The nanobody in this design series covered a patch of short strands and connecting loops on a DUF1416 domain-containing protein from an unclassified Synechococcus, a surface that mixed nonpolar side chains with polar and basic ones. All structures and binding outcomes described here, however believable, were computed and not measured.

Target sequence: MIPMKKILQLSVTHFISTGLHSLWIGGVIVLFNTPLSAQVVQGQVIKGGRPVRGVPTRILTVDGAETVAGPSYTNSMGLYYFSSVRAGKWKLRIDGPDGVRQQEINVKSPATNIPPIDIENR

Starting nanobody, numbered sequentially and not by an antibody scheme: QVQLQESGGGLVQAGGSLRLSCAASGYSVSDYPNGWYRQAPGKEREFVAAIGPYGFTAYADSVKGRFTISRDNAKNTVYLQMNSLKPEDTAVYYCAAERVGPDDKEYWGQGTQVTVSS

Computed backbone of the complex, before any changes:
């Protein structure tokens, strides 16, 4: 008997990269693949209603101790994006010219769109 | 050669609608950020709307809920649907593309006039 997990890895690896789960019965291996799927995180940084270019953005662990993605620098439209973030709770760090801002985010499928972050006030 | 060509501007009464088009060549609109800016007489150019490579959209507060940026990747075209137009929307509207090519260059169209009458 050929392990069904290995067959799935070779034959349908493309499907599994999207977080597909497989369960096998009758003497085959239970493929329980709960991949923390690579998700897109994206948003905009503004100041007083105007996009801000060149702002470093990072994804951190919730405790803030470790950088897990970035930096992603905002473009002239104030846009930042991360293409491969595991689903779950994280912290978004924004290094604005007037100070650092952080907020907890919940990364989810198919993409996580963060509301605009205005760095002008606080 | 990257080129952006706006069309669809014109004169419209307040409360009306227009759709601006930005036909792009020399790059794929699906691969880079694209946006719309506007400049009214005597004012600085201001951000209107953007669409990122992963489909994120952003809008200036003054147009949110009235304007919708979109793109058609098959036609390599970016759109700005403008509804509920107000006289204060009167401006030259510019299409822009960013981070095109190895130097992260910005490209701009020539602009299209939108005039909203009372």

At the start, the binder's CDR2 laid Tyr54 and Phe56 across the target's strands, while Ala50 rested on target Met77 and Leu79. In CDR3, Glu98 and Glu106 hydrogen-bonded to target Ser76, and Glu106 also paired with target Arg53.

The first step combined A58V, A96M and R99S, and the target was predicted to be held more tightly. In CDR3, Ala96 had only grazed target Met77, whereas the longer, flexible Met96 packed against it, as binder Pro33 and Tyr37 now did too. Val58 in CDR2 kept alanine's contact with target Gln44, and position 99 had no steady partner before or after. Better burial of Met77 was a plausible cause, though this step could not separate the substitutions. All three were carried forward.

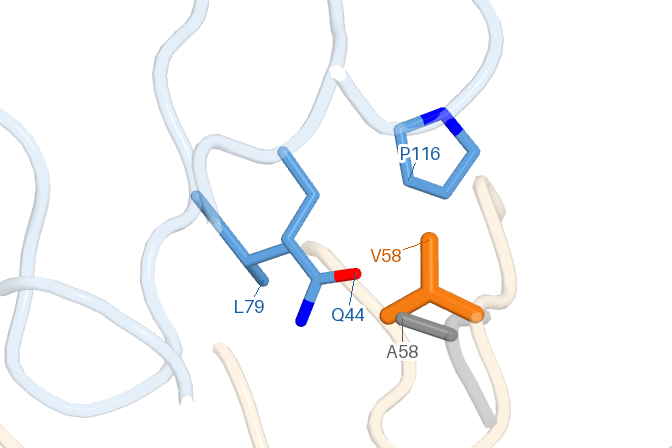
A58V beside target Gln44, Leu79 and Pro116, with the old side chain gray, the new one orange and target residues blue. Here and below, any dashes link polar atoms that lie close in one sampled model; some don't hold up in repeat predictions, and the text doesn't count them.

Next came A50F with E98Q, and modelled binding fell far below the best design so far. No reliable pose emerged. Phenylalanine may have been too bulky where Ala50 met target Met77, and neutral glutamine could not reproduce the salt bridge that Glu98 by then made with target Arg53. Neither was kept.

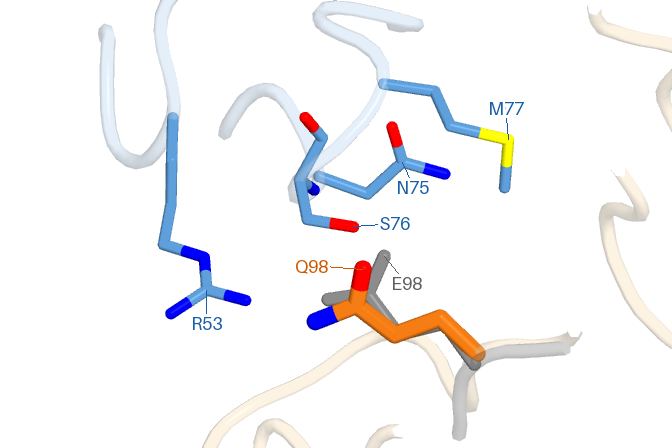
E98Q, laid onto the earlier pose, near target Arg53, Asn75, Ser76 and Met77.

With P33E, N34S and G35H in CDR1, predicted affinity sank sharply, and the binder could not be placed with confidence. Pro33 had packed on target Met77, which Asn34 and Gly35 only brushed. A charge or a bulky ring beside that nonpolar side chain may have been costly, and the set was dropped.

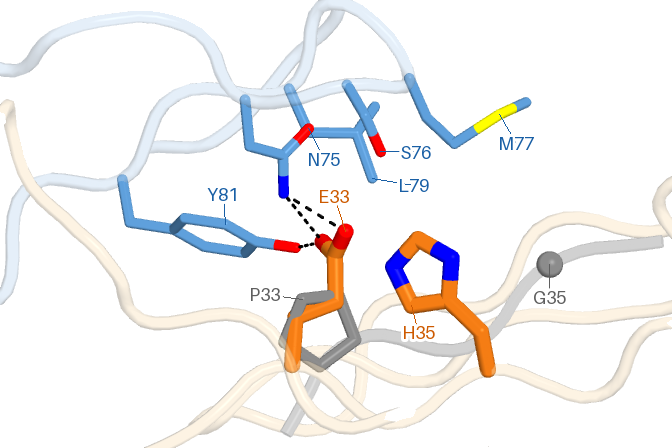
P33E and G35H near target Ser76, Met77, Leu79 and Tyr81.

N34T was then tried alone, and modelled binding rose. Threonine only skimmed target Met77, as asparagine had, so its own contacts did not explain the gain. The pose shifted: binder Pro33 reached target Leu79, the Pro53 backbone hydrogen-bonded to Gln42, and Tyr54 met Pro110. Pro53 and Tyr54 left target Tyr81, and Ala50 left Met77. This became the best design so far.

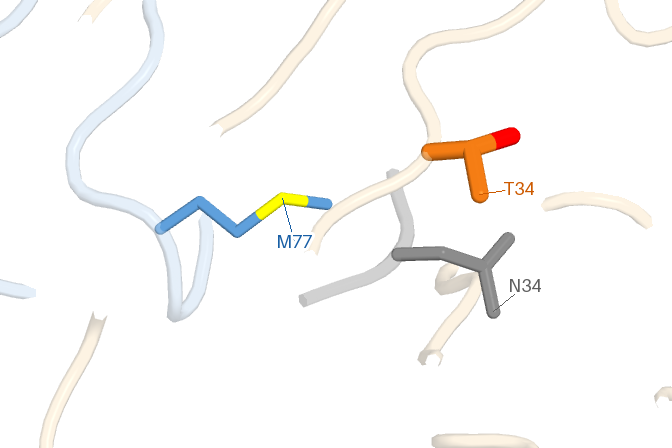
N34T beside target Met77.

The F56S and E98D variant was expected to bind far more loosely. Phe56 had spread over target Gln42, Gly43, Leu79 and Asn113, but serine reached only Gln42, albeit with a hydrogen bond. Asp98, one carbon shorter than glutamate, kept the bonds to target Ser76 and lost the salt bridge to Arg53. The pose also moved, and the pair was set aside with the blame unresolved.

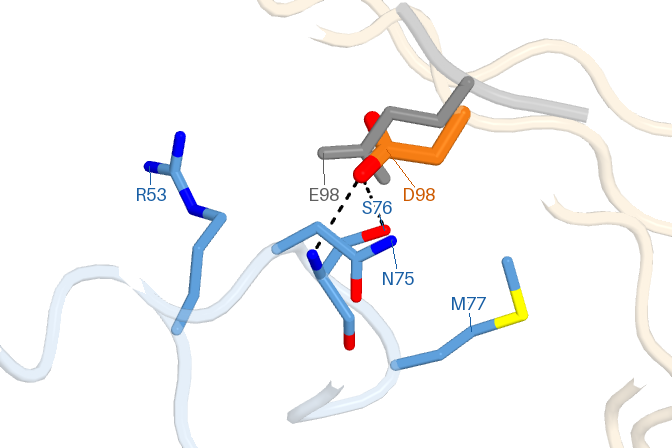
E98D near target Arg53, Asn75, Ser76 and Met77.

According to the prediction, D31N, P33L and G35S made the binder much worse at holding the target, leaving no dependable pose. Asp31 had lacked a steady partner, while Pro33 had rested on target Leu79 and Gly35 had grazed Met77. As in the earlier CDR1 triple, replacing rigid proline and tiny glycine may have distorted the loop. None was retained.

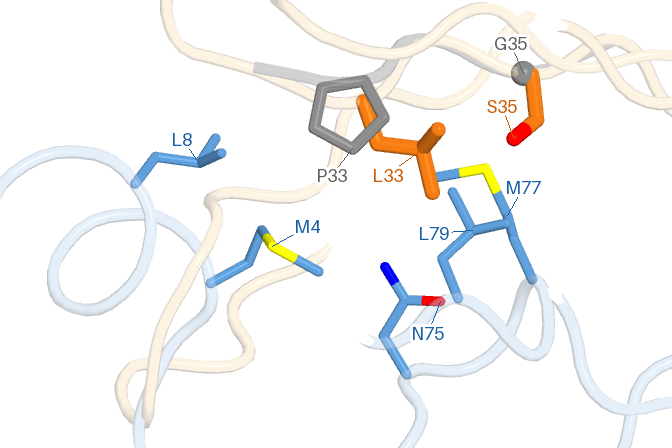
P33L and G35S, laid onto the earlier pose, near target Met4, Met77 and Leu79.

With S99L and G101E in CDR3, the predicted hold on the target weakened. Ser99 had brushed target Lys5, and neither new side chain found a lasting partner. The binder shifted, parting its Tyr37 from target Met77, Pro53 from Gln42 and Tyr54 from Pro110. An altered loop shape may have been responsible, and both substitutions were discarded.

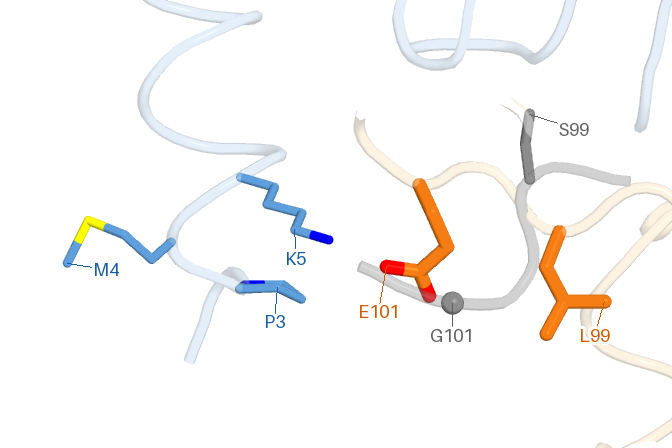
S99L and G101E near target Pro3, Met4 and Lys5.

The reversion M96A was computed to bind less strongly than the best design so far. Alanine scarcely reached target Met77, and binder Val58 lost a contact with target Pro116. This isolated one substitution from the first step and suggested that methionine's nonpolar reach was useful, so Met96 stayed.

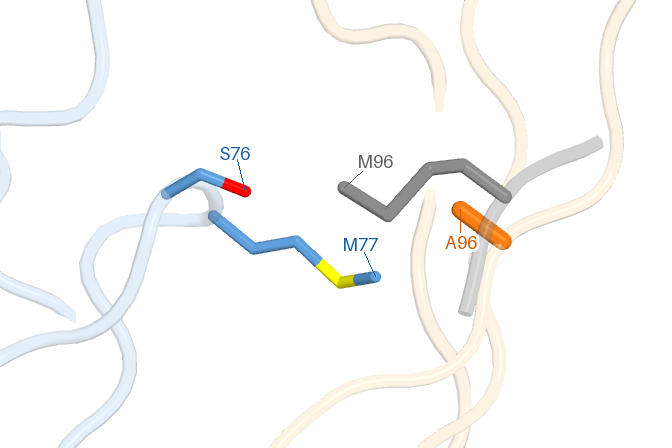
M96A beside target Ser76 and Met77.

For Y32F, F56W and E98K together, predicted affinity dropped steeply, and no trustworthy pose was found. Tyr32 had only grazed target Gln9. Tryptophan may have overfilled the site of Phe56, and Lys98 would have put a positive charge next to target Arg53. The set was not kept.

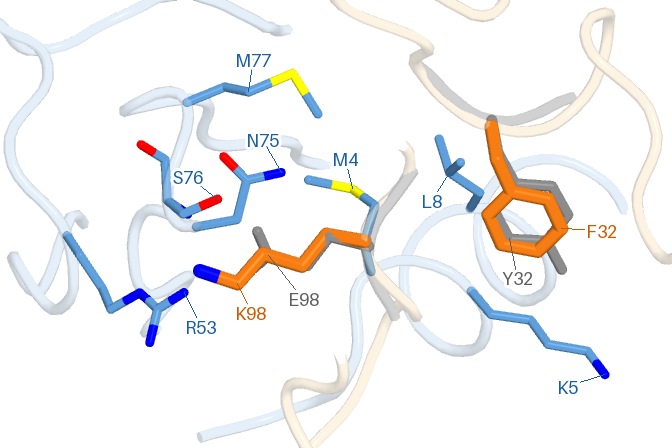
E98K and Y32F, laid onto the earlier pose, with target Met4, Lys5, Arg53 and Ser76.

Y32W, Y54A and E98H followed, and modelled binding fell a long way. Trp32 had no steady partner. Ala54 merely brushed target Gln42, giving up tyrosine's packing on Val40, Pro110 and Ala111 and a backbone hydrogen bond to Asn113. His98 still lay against target Asn75 and Ser76 but made neither the hydrogen bonds nor the salt bridge. Binder Asp104 paired with Arg53, apparently too little to compensate, and the variant was dropped.

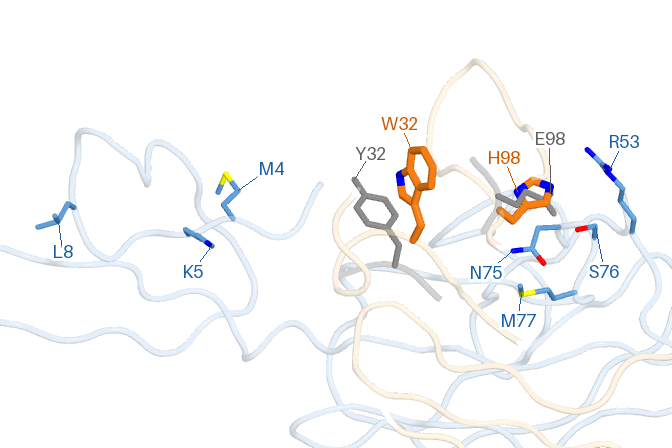
E98H and Y32W with target Met4, Lys5, Arg53 and Ser76.

P53D with D103T was likely to bind more tightly, according to the prediction. In CDR2, Asp53 kept proline's backbone bond to target Gln42, added hydrogen bonds to Gln42 and Tyr81, and packed on Lys5. A carboxylate plausibly suited these hydrogen-bond donors, although Thr103, which like Asp103 had no steady contact, could have helped indirectly. In the shifted pose, the binder's Ser99 backbone bonded to target Asn75, and Val100 packed on Leu79 and Tyr80. Both substitutions were carried forward.

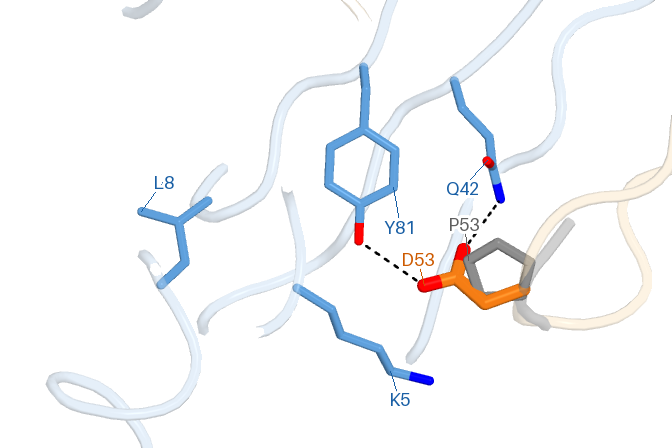
P53D among target Lys5, Leu8, Gln42 and Tyr81.

P102V left the binder, by prediction, about as good at holding the target. Neither residue made a steady contact from this part of CDR3, and Pro102 was retained.

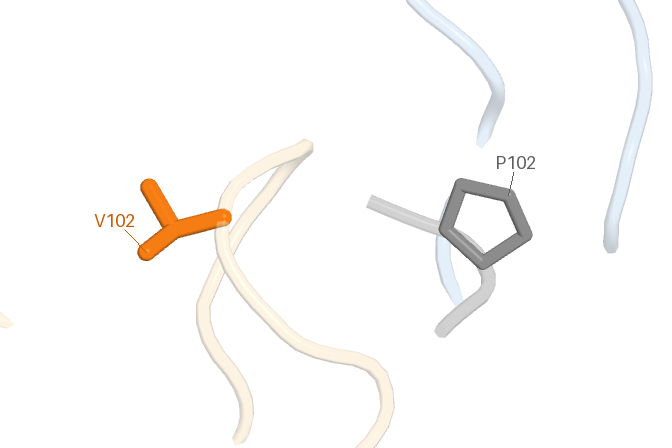
P102V, with the old binder laid onto the new pose and no target residue close enough to draw.

With T34A, the target was expected to be held about equally tightly. Both residues only skimmed target Met77, so the earlier gain at this position may have come from removing asparagine more than from adding threonine. Thr34 stayed.

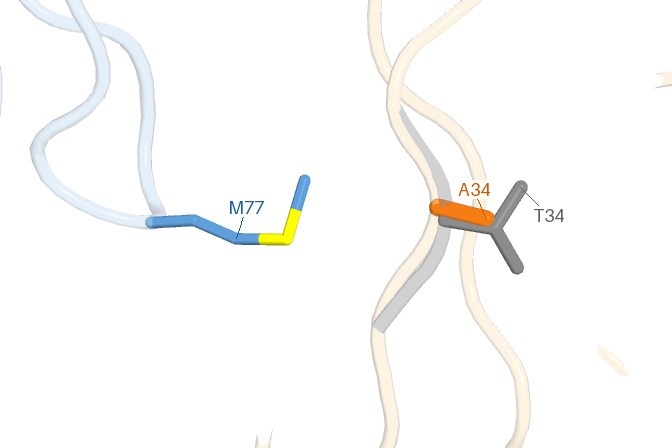
T34A beside target Met77.

The Y32R and F56S variant was computed to bind far less strongly and had no credible pose. By now Tyr32 packed on target Met1, Ile2 and Pro3 and hydrogen-bonded to the Met1 backbone. Both aromatic rings had thus been covering target surface, probably better than arginine or serine could, and both were kept in place.

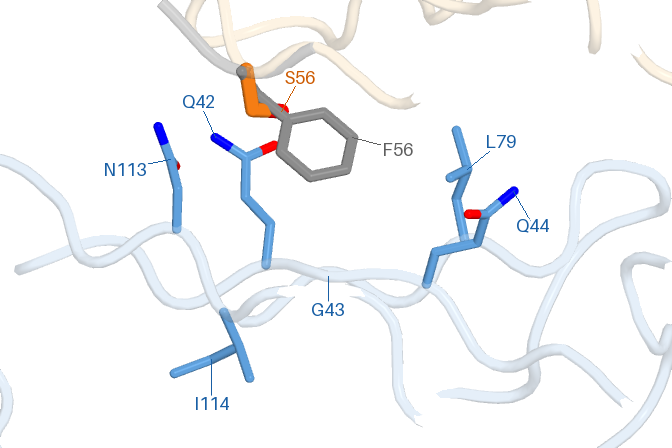
F56S, laid onto the earlier pose, near target Gln42, Gly43, Leu79 and Asn113.

With F56T and E106D, predicted affinity sank far below the best design so far, and the pose was unresolved. Threonine lacked the broad face of Phe56, and aspartate may have been too short to keep the salt bridge from Glu106 to target Arg53. Neither was adopted.

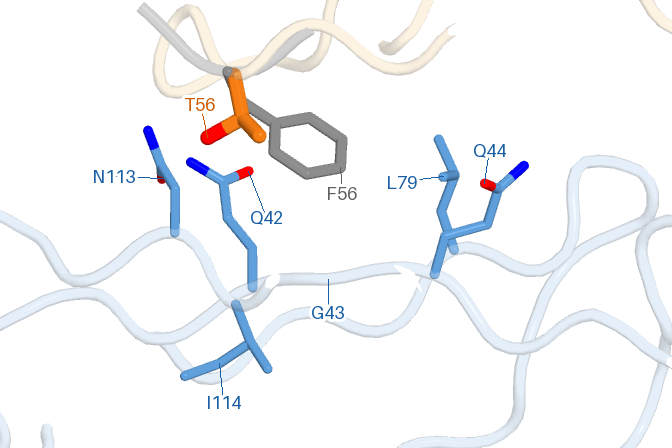
F56T, laid onto the earlier pose, near target Gln42, Gly43, Leu79 and Asn113.

S99D was tried, and modelled binding held about steady. Asp99 lost serine's backbone bond to target Asn75, Glu98 lost its salt bridge to Arg53, and Val100 left Leu79 and Tyr80, while binder Tyr32 gained target Lys6. The contacts did not explain the level outcome, but it suggested that those lost were not indispensable. Ser99 remained.

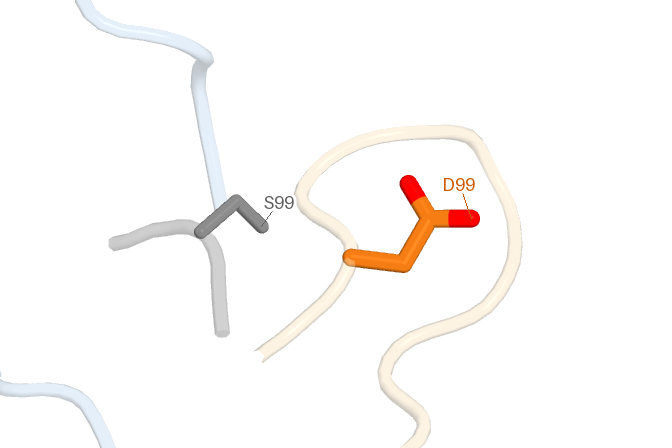
S99D, with the old binder laid onto the new pose and no target residue close enough to draw.

The best design overall carried N34T, P53D, A58V, A96M, R99S and D103T. It had a confidently modelled interface and was predicted to bind far better than the starting nanobody.

Final sequence: QVQLQESGGGLVQAGGSLRLSCAASGYSVSDYPTGWYRQAPGKEREFVAAIGDYGFTVYADSVKGRFTISRDNAKNTVYLQMNSLKPEDTAVYYCMAESVGPTDKEYWGQGTQVTVSS

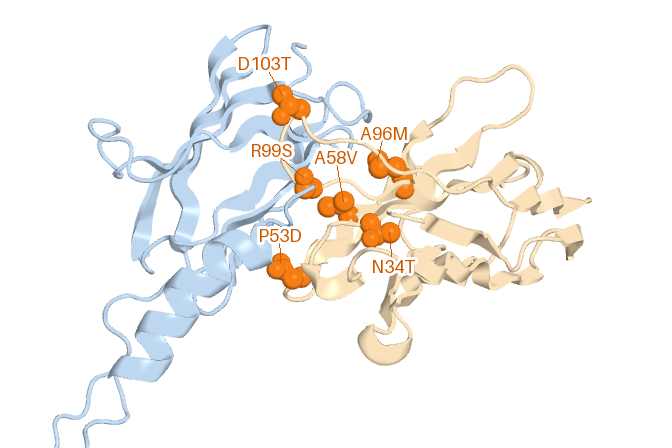
The whole final complex, with the target pale blue, the binder pale orange and side chains that differ from the start as orange spheres.

For this target, the predictions favored nonpolar cover for Met77, supplied by binder Met96, Tyr37 and Phe47. The best design also set aromatic rings at binder positions 54 and 56 on the target's strands and at 32 on its N-terminus, with an aspartate at 53 accepting hydrogen bonds from target Gln42 and Tyr81. Glutamates at 98 and 106 faced target Arg53, and Glu98 also bonded to Ser76. Position 34 accepted threonine or alanine, 99 serine or aspartate, and 102 proline or valine.

The clearest single substitution to avoid was shortening Met96 to alanine. Every variant that replaced Phe56, Glu98, or Pro33 and Gly35 was predicted to bind far worse, as were those that enlarged Ala50, truncated Tyr54 or shortened Glu106. Those substitutions always came in combinations, so the predictions favored preserving these residues without establishing what each contributed.